The target is a sigma-70 family RNA polymerase sigma factor from Clostridium, possibly a single domain of it: MSSRIKDKKIENIVSMYYADMQNAEAYESKVRYYNENKHRMKRDFTKEIQDIKEIVSEIRFKNKHLEEIINSLAPEEKKYVELKYKCKFSVTQIEDKMYIKDRSYYRIRKKILNHLDSALYLN

The starting binder is a nanobody, numbered straight along its chain: QVQLVESGGGLVQAGDSLRLSCAASGRAFRYYNLGWFRQAPGKERERVASITPVGGSTDYADSVKGRFTISRDNAKRTLYLQMNTLKPEDTAVYYCAASVTSFSEYWGQGTQVTVSS

A model of the two together, with the target as the first chain:
């Protein structure tokens, strides 16, 4: 597998992680809405709440290892990962927000992708 | 926990149609991402089609676009794959898969589809 193809797979994995975590947060907000509005609801949502809680627990459990890897990154690397894969900013936008230029950008990107490659395959 | 059981595979001729079904256990079915995958002998398992939860978006491998249709019936807890205009290269074991995450976690046992010329 070429380095470019492997890098794209890793980038996809990290992007999917943030999508999963955003879905979990949205489901948690839905549970809070049901709980806060029970007295105004015409229907009992206890089963739906339980189902959603089980789904959220599964999402968070299955993403726990990647969450731990991301949380272990140096602050500069964490900021890059969030800007690139969570917020989906362009190269130029990330450079502006991190106060870096092309050389530093691609060095940080390569360092992070190598770290993620090693950590993901060790499990 | 979800269990998946495929059915509807068989031996057909090129040009025929076939409909695969995947029966799922579990009360939270409607929150699952679902997909069909296939694996031909000596090849890696490949995604055929996927569908997101509740009224969801579909996505297809290029090799099956326009010929295959994925659908789900949340009330019956069933995933479907309608396969039209079958070709010999569609010969494979077809698996249904489910997950609440972006990665497929639960797999059926598979159903064989064989397309003869």

The site is helical. One stretch of the target offers M16 and D20, while another runs from D51 to K62, with acidic side chains around the hydrophobic I55 and I59. The binder's CDR1 sits by D51 and I55, and its CDR3 reaches from I55 across to M16 and D20. Every structure and outcome here comes from computation, with no measurement behind it.

We begin with Y32R in CDR1, together with S102N and E105K in CDR3, and predicted affinity rises sharply. Binder Y32 only rested against target I55; arginine keeps that contact and adds salt bridges to the target's E54 and E58, a natural match for this acidic surface. N102 preserves the serine's hydrogen bonding to target D20 and also packs against it, while binder F103 gains contact with the target's Y17 and N63. K105 gives up a salt bridge to target K62 and finds no lasting partner. We cannot divide the credit among the three changes, and all pass into the new parent.

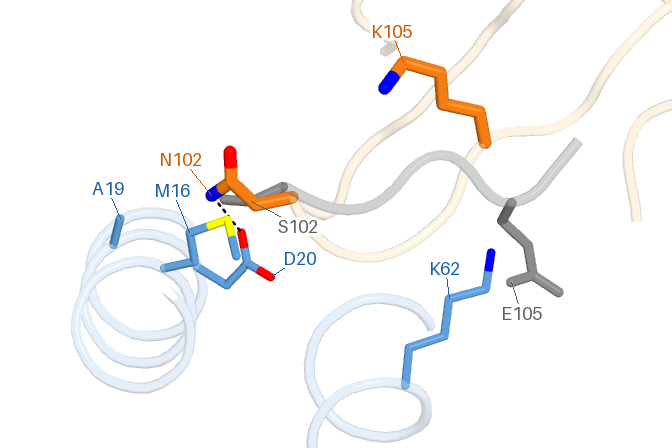
S102N and E105K near target M16, D20 and K62, with old side chains in gray, new ones in orange and target residues in blue. The close-ups each come from a single predicted structure, whose polar contacts are dashed; the text follows the consensus of the predictions, so the two can differ.

The next candidate carries Y106R in CDR3, and the modelled interface deteriorates badly. The parent's tyrosine lies against target E58 and hydrogen-bonds to it. Arginine might seem a good partner for a glutamate, yet no reliable binding arrangement emerges. Perhaps the ring's fit matters more than charge, so we keep the tyrosine.

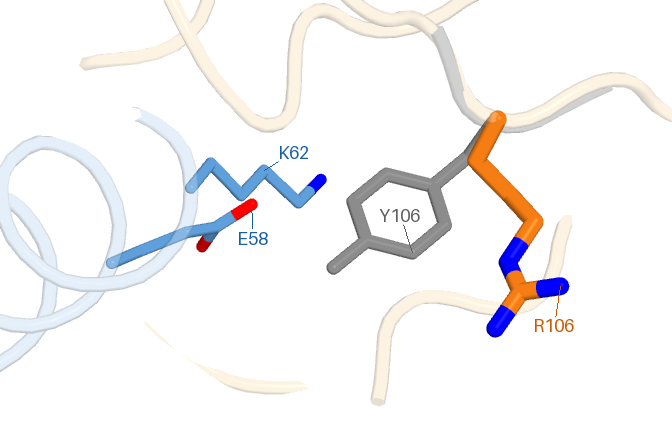
Y106R laid onto the parent's pose, beside target E58 and K62.

With N102V, F103L and S104W, all in CDR3, predicted affinity falls steeply, and the binder's placement becomes uncertain. In the parent, N102 hydrogen-bonds to target D20, S104 does so to K62, and F103 nestles among the target's I13, M16, Y17, N63 and L66. The candidate removes two polar side chains and an aromatic ring at once, so any of these could be responsible.

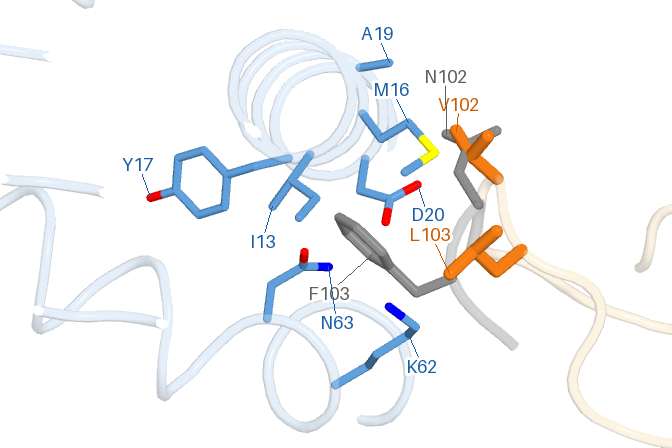
F103L and N102V, with target M16, Y17, D20 and N63.

Combining R32G, P53L and S104E is predicted to diminish binding greatly. Glycine cannot make the arginine's salt bridges to target E54 and E58, and glutamate replaces the serine that bonds to target K62. The binder's P53, in CDR2, only grazed target Y27. Losing the arginine is a plausible cause, but without a dependable model of the complex that remains a guess.

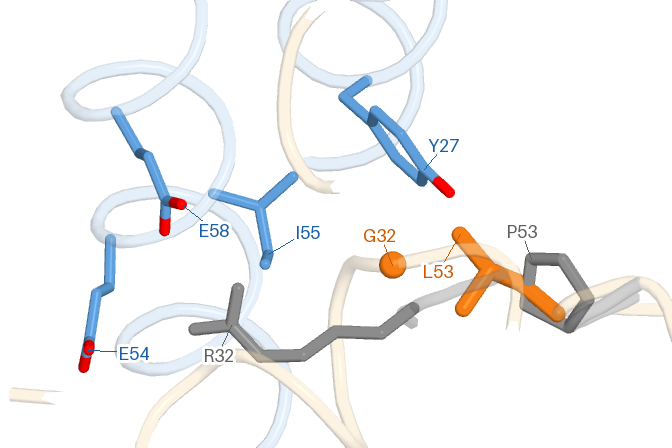
R32G and P53L laid onto the parent's pose, near target Y27, E54, I55 and E58.

Now take R30Y and Y31V in CDR1, again with S104E. Predicted affinity decreases markedly, and no convincing pose is found. Binder R30 had no persistent contact, but Y31 lay against the target's Y27, D51, I52 and I55, a patch that valine is probably too short to cover. Since S104E appears in both this candidate and the previous one, it may share the blame.

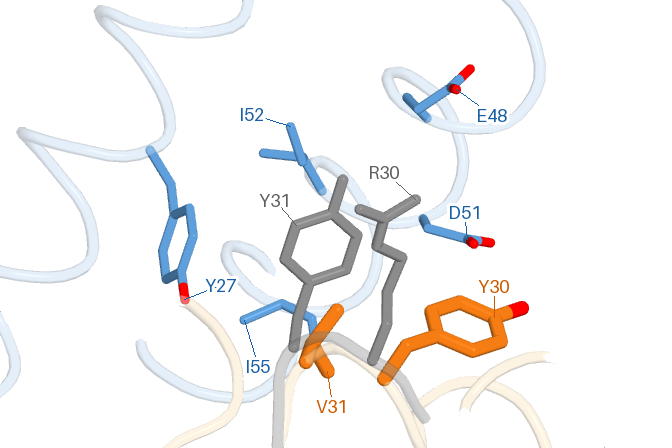
Y31V and R30Y laid onto the parent's pose, near target Y27, D51, I52 and I55.

The single change V54E, in the binder's CDR2, clearly improves the modelled interface. Neither valine nor glutamate touches the target consistently. The differences show up in CDR3, where T101 gains a hydrogen bond to target D20 and leaves I59, and F103 now meets D20 as well. The contacts do not tell us how the glutamate brings this about. This candidate becomes the parent.

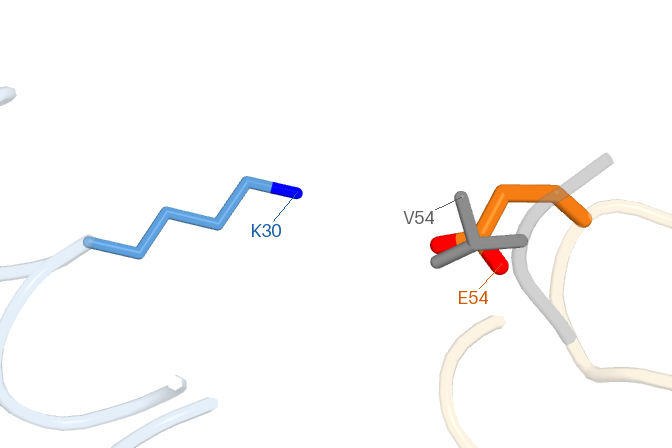
The binder's V54E, with target K30.

With Y106K, predicted affinity drops far below the parent's. The tyrosine's hydrogen bond and packing with target E58 have no identifiable replacement, because the pose is no longer trustworthy. Lysine thus behaves like arginine, suggesting that a flexible positive side chain cannot stand in for this ring, perhaps partly because target K62 is nearby.

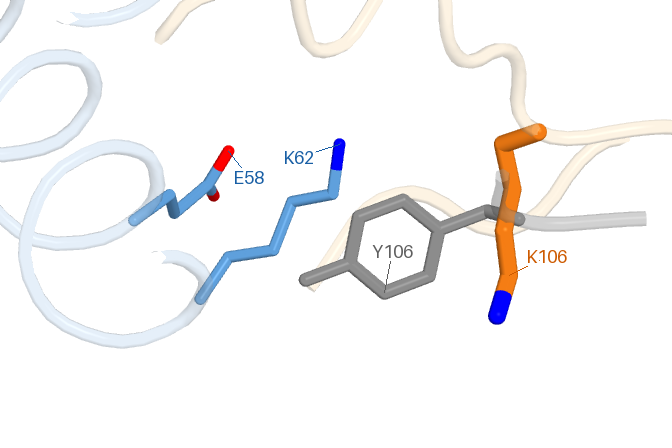
Y106K beside target E58 and K62.

A28V, Y31E and F103D together make the modelled interface deteriorate severely, leaving no credible pose. Binder A28 sat against target D51 and I55, and valine needs more room there. The other two changes put acids where aromatic rings covered largely hydrophobic patches, with target D51 near one and D20 near the other. Charge repulsion and lost packing are both likely, though we cannot separate the three changes.

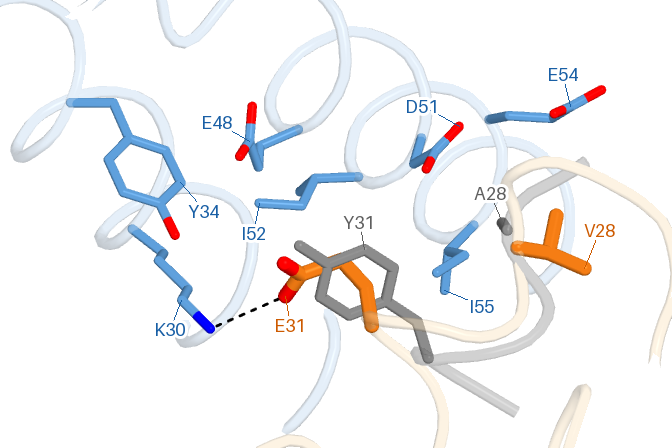
Y31E and A28V, with target D51, I52, E54 and I55.

S104H leaves predicted affinity essentially unchanged. Histidine leans on target K62, just as serine does in the current parent. Nearby, binder T101 trades its hydrogen bond to target D20 for contact with I59, and F103 loses touch with D20. With no net gain, serine stays.

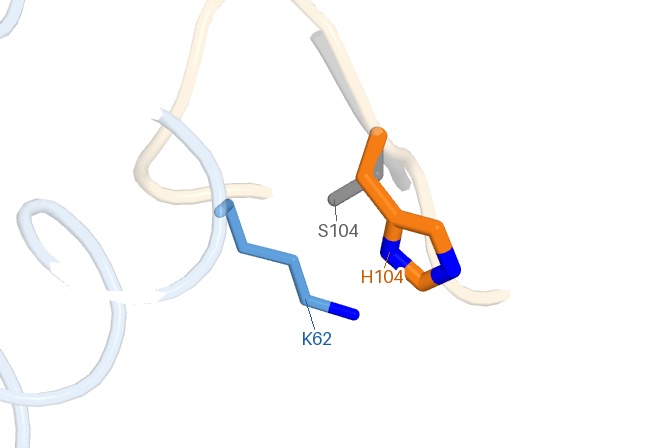
S104H next to target K62.

T101S, in CDR3, is predicted to boost binding by a clear margin. Serine keeps both the hydrogen bond to target D20 and the packing on K62, and the only contact lost is between binder F103 and target D20. Dropping a methyl group may let the loop settle more comfortably, although the contacts themselves show no obvious gain. We carry S101 forward in the parent.

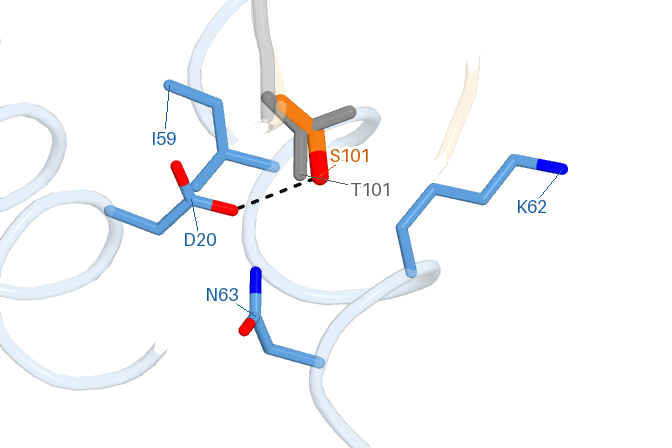
T101S among target D20, I59, K62 and N63.

When we make S104F, predicted affinity decreases sharply. Serine touched target K62, whereas phenylalanine finds no stable contact, and the loop's other interactions are reshuffled. Binder S101 leaves K62 and picks up target N23 and I59, while F103 meets K62. V100 loses target I55, and N102 loses the parent's hydrogen bond to the backbone of target M16. Histidine was tolerated here, so the trouble may be a larger, wholly nonpolar ring.

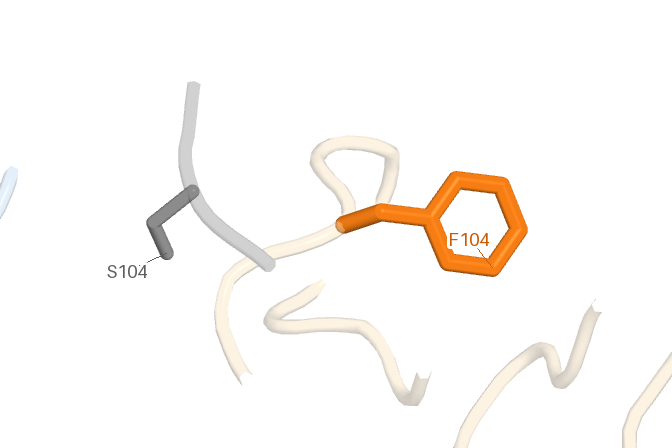
S104F, with the parent laid onto the new pose and no target residue close enough to draw.

F103L on its own is predicted to diminish binding substantially. Leucine still reaches target M16 and N63, but loses I13, Y17 and L66. Binder N102 also loses its bond to the M16 backbone, and a hydrogen bond from S104 to target K62 does not compensate. Being hydrophobic is apparently not enough: this patch seems to need the reach and flat shape of phenylalanine.

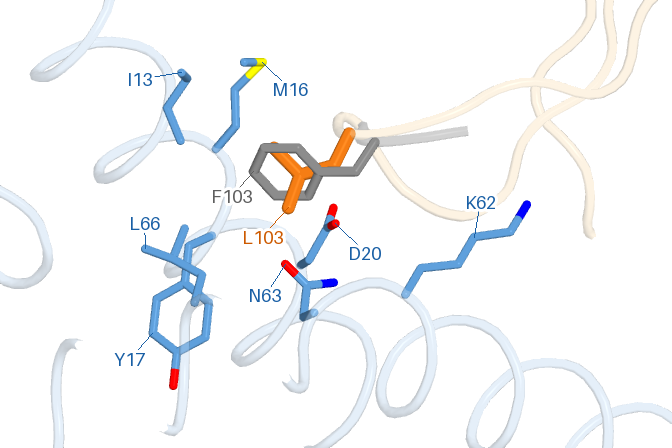
F103L amid target I13, M16, Y17, N63 and L66.

For N102V, F103W and Y106N together, predicted affinity falls a long way, and the binder shifts position. V102 retains a backbone hydrogen bond to target D20, but loses the side-chain bond to it and the bond to the M16 backbone. W103 hydrogen-bonds to target N63 and reaches I13 and L66, yet lets go of M16 and Y17. N106 no longer holds target E58, and S104 leaves K62. With losses all along CDR3, we cannot judge the tryptophan separately.

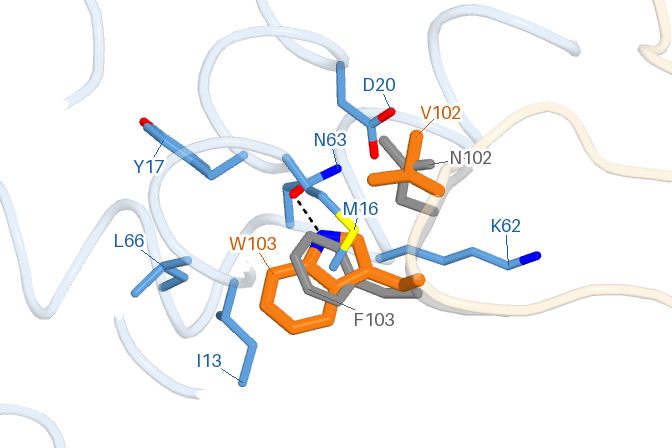
F103W and N102V, with target I13, M16, Y17, D20 and N63.

After S101K, the modelled interface deteriorates drastically, and the binder has no well-defined placement. Serine hydrogen-bonded to target D20 while tucked against K62. Lysine could in principle pair with the aspartate, but it is long and brings its charge close to the target's own lysine. Given that serine also outperforms threonine, space here is probably tight.

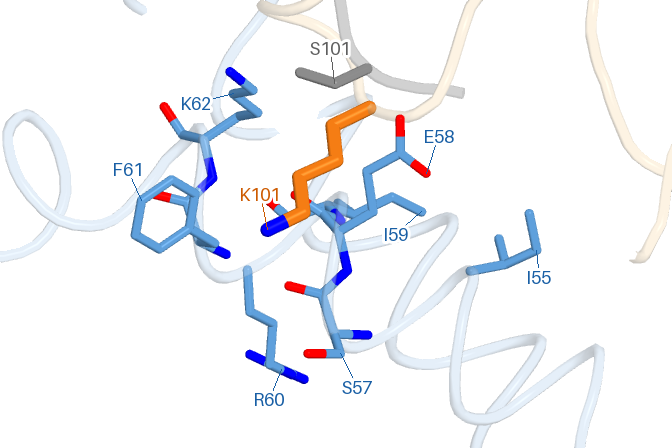
S101K laid onto the parent's pose, near target E58, I59 and K62.

Back in CDR1, R27W lowers predicted affinity, plainly but less dramatically. The arginine formed salt bridges with target D51 and E54. Tryptophan keeps only the packing against that glutamate, and binder R32 loses its bridge to it too. This acidic end of the site appears to prefer a positive charge to a large ring.

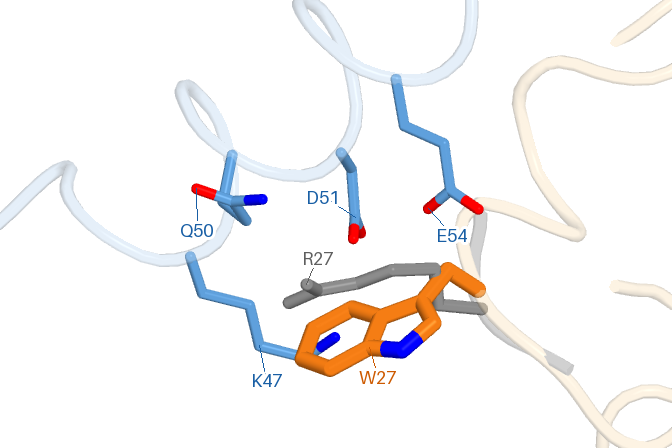
The binder's R27W, with target Q50, D51 and E54.

With A28T, predicted affinity holds about steady. Threonine touches target D51 and I55 as alanine did. Binder R27 and R32 both lose their salt bridges to target E54 without evident cost, suggesting that these particular bridges are dispensable and that R27's pairing with D51 matters more. The parent keeps its alanine.

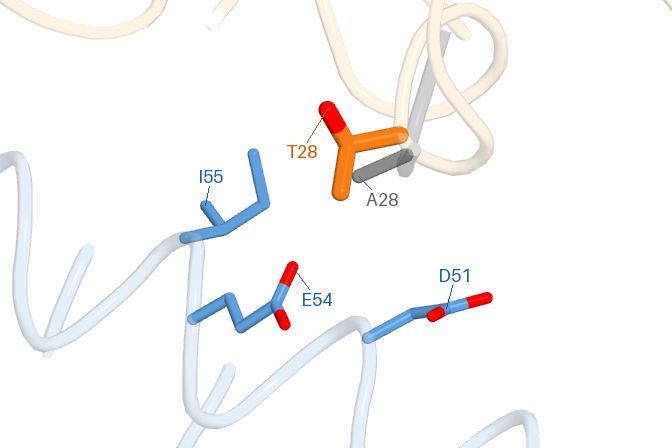
A28T beside target D51, E54 and I55.

The best design is therefore the parent carrying Y32R, V54E, T101S, S102N and E105K. Its interface is modelled with confidence, and its predicted affinity is far above the starting nanobody's: QVQLVESGGGLVQAGDSLRLSCAASGRAFRYRNLGWFRQAPGKERERVASITPEGGSTDYADSVKGRFTISRDNAKRTLYLQMNTLKPEDTAVYYCAASVSNFSKYWGQGTQVTVSS

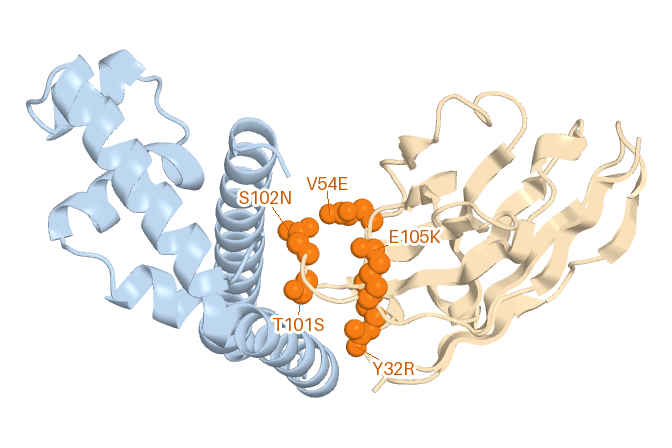
The final complex, with the target in pale blue, the binder in pale orange and the side chains that differ from the start as orange spheres.

So what does this target want? Along its acidic helix, the predictions favor binder arginines at 27 and 32, facing target D51, E54 and E58, although R32 was never tested alone. Binder A28, Y31 and V100 cover target I55, and position 28 also accepts threonine. In CDR3, they favor a small hydroxyl side chain at 101 and probably asparagine at 102, both bonding to target D20. They also favor phenylalanine at 103 against target I13, M16, Y17 and L66, serine or histidine at 104 beside target K62, and tyrosine at 106 on target E58. Glutamate at binder position 54 helps in the models, for reasons that remain unclear.

The predictions argue against trading the ring at 103 for leucine, placing phenylalanine at 104, or putting lysine at 101 or either lysine or arginine at 106. A nearby acid on the target is not reason enough to add a positive charge, because the side chain must also fit.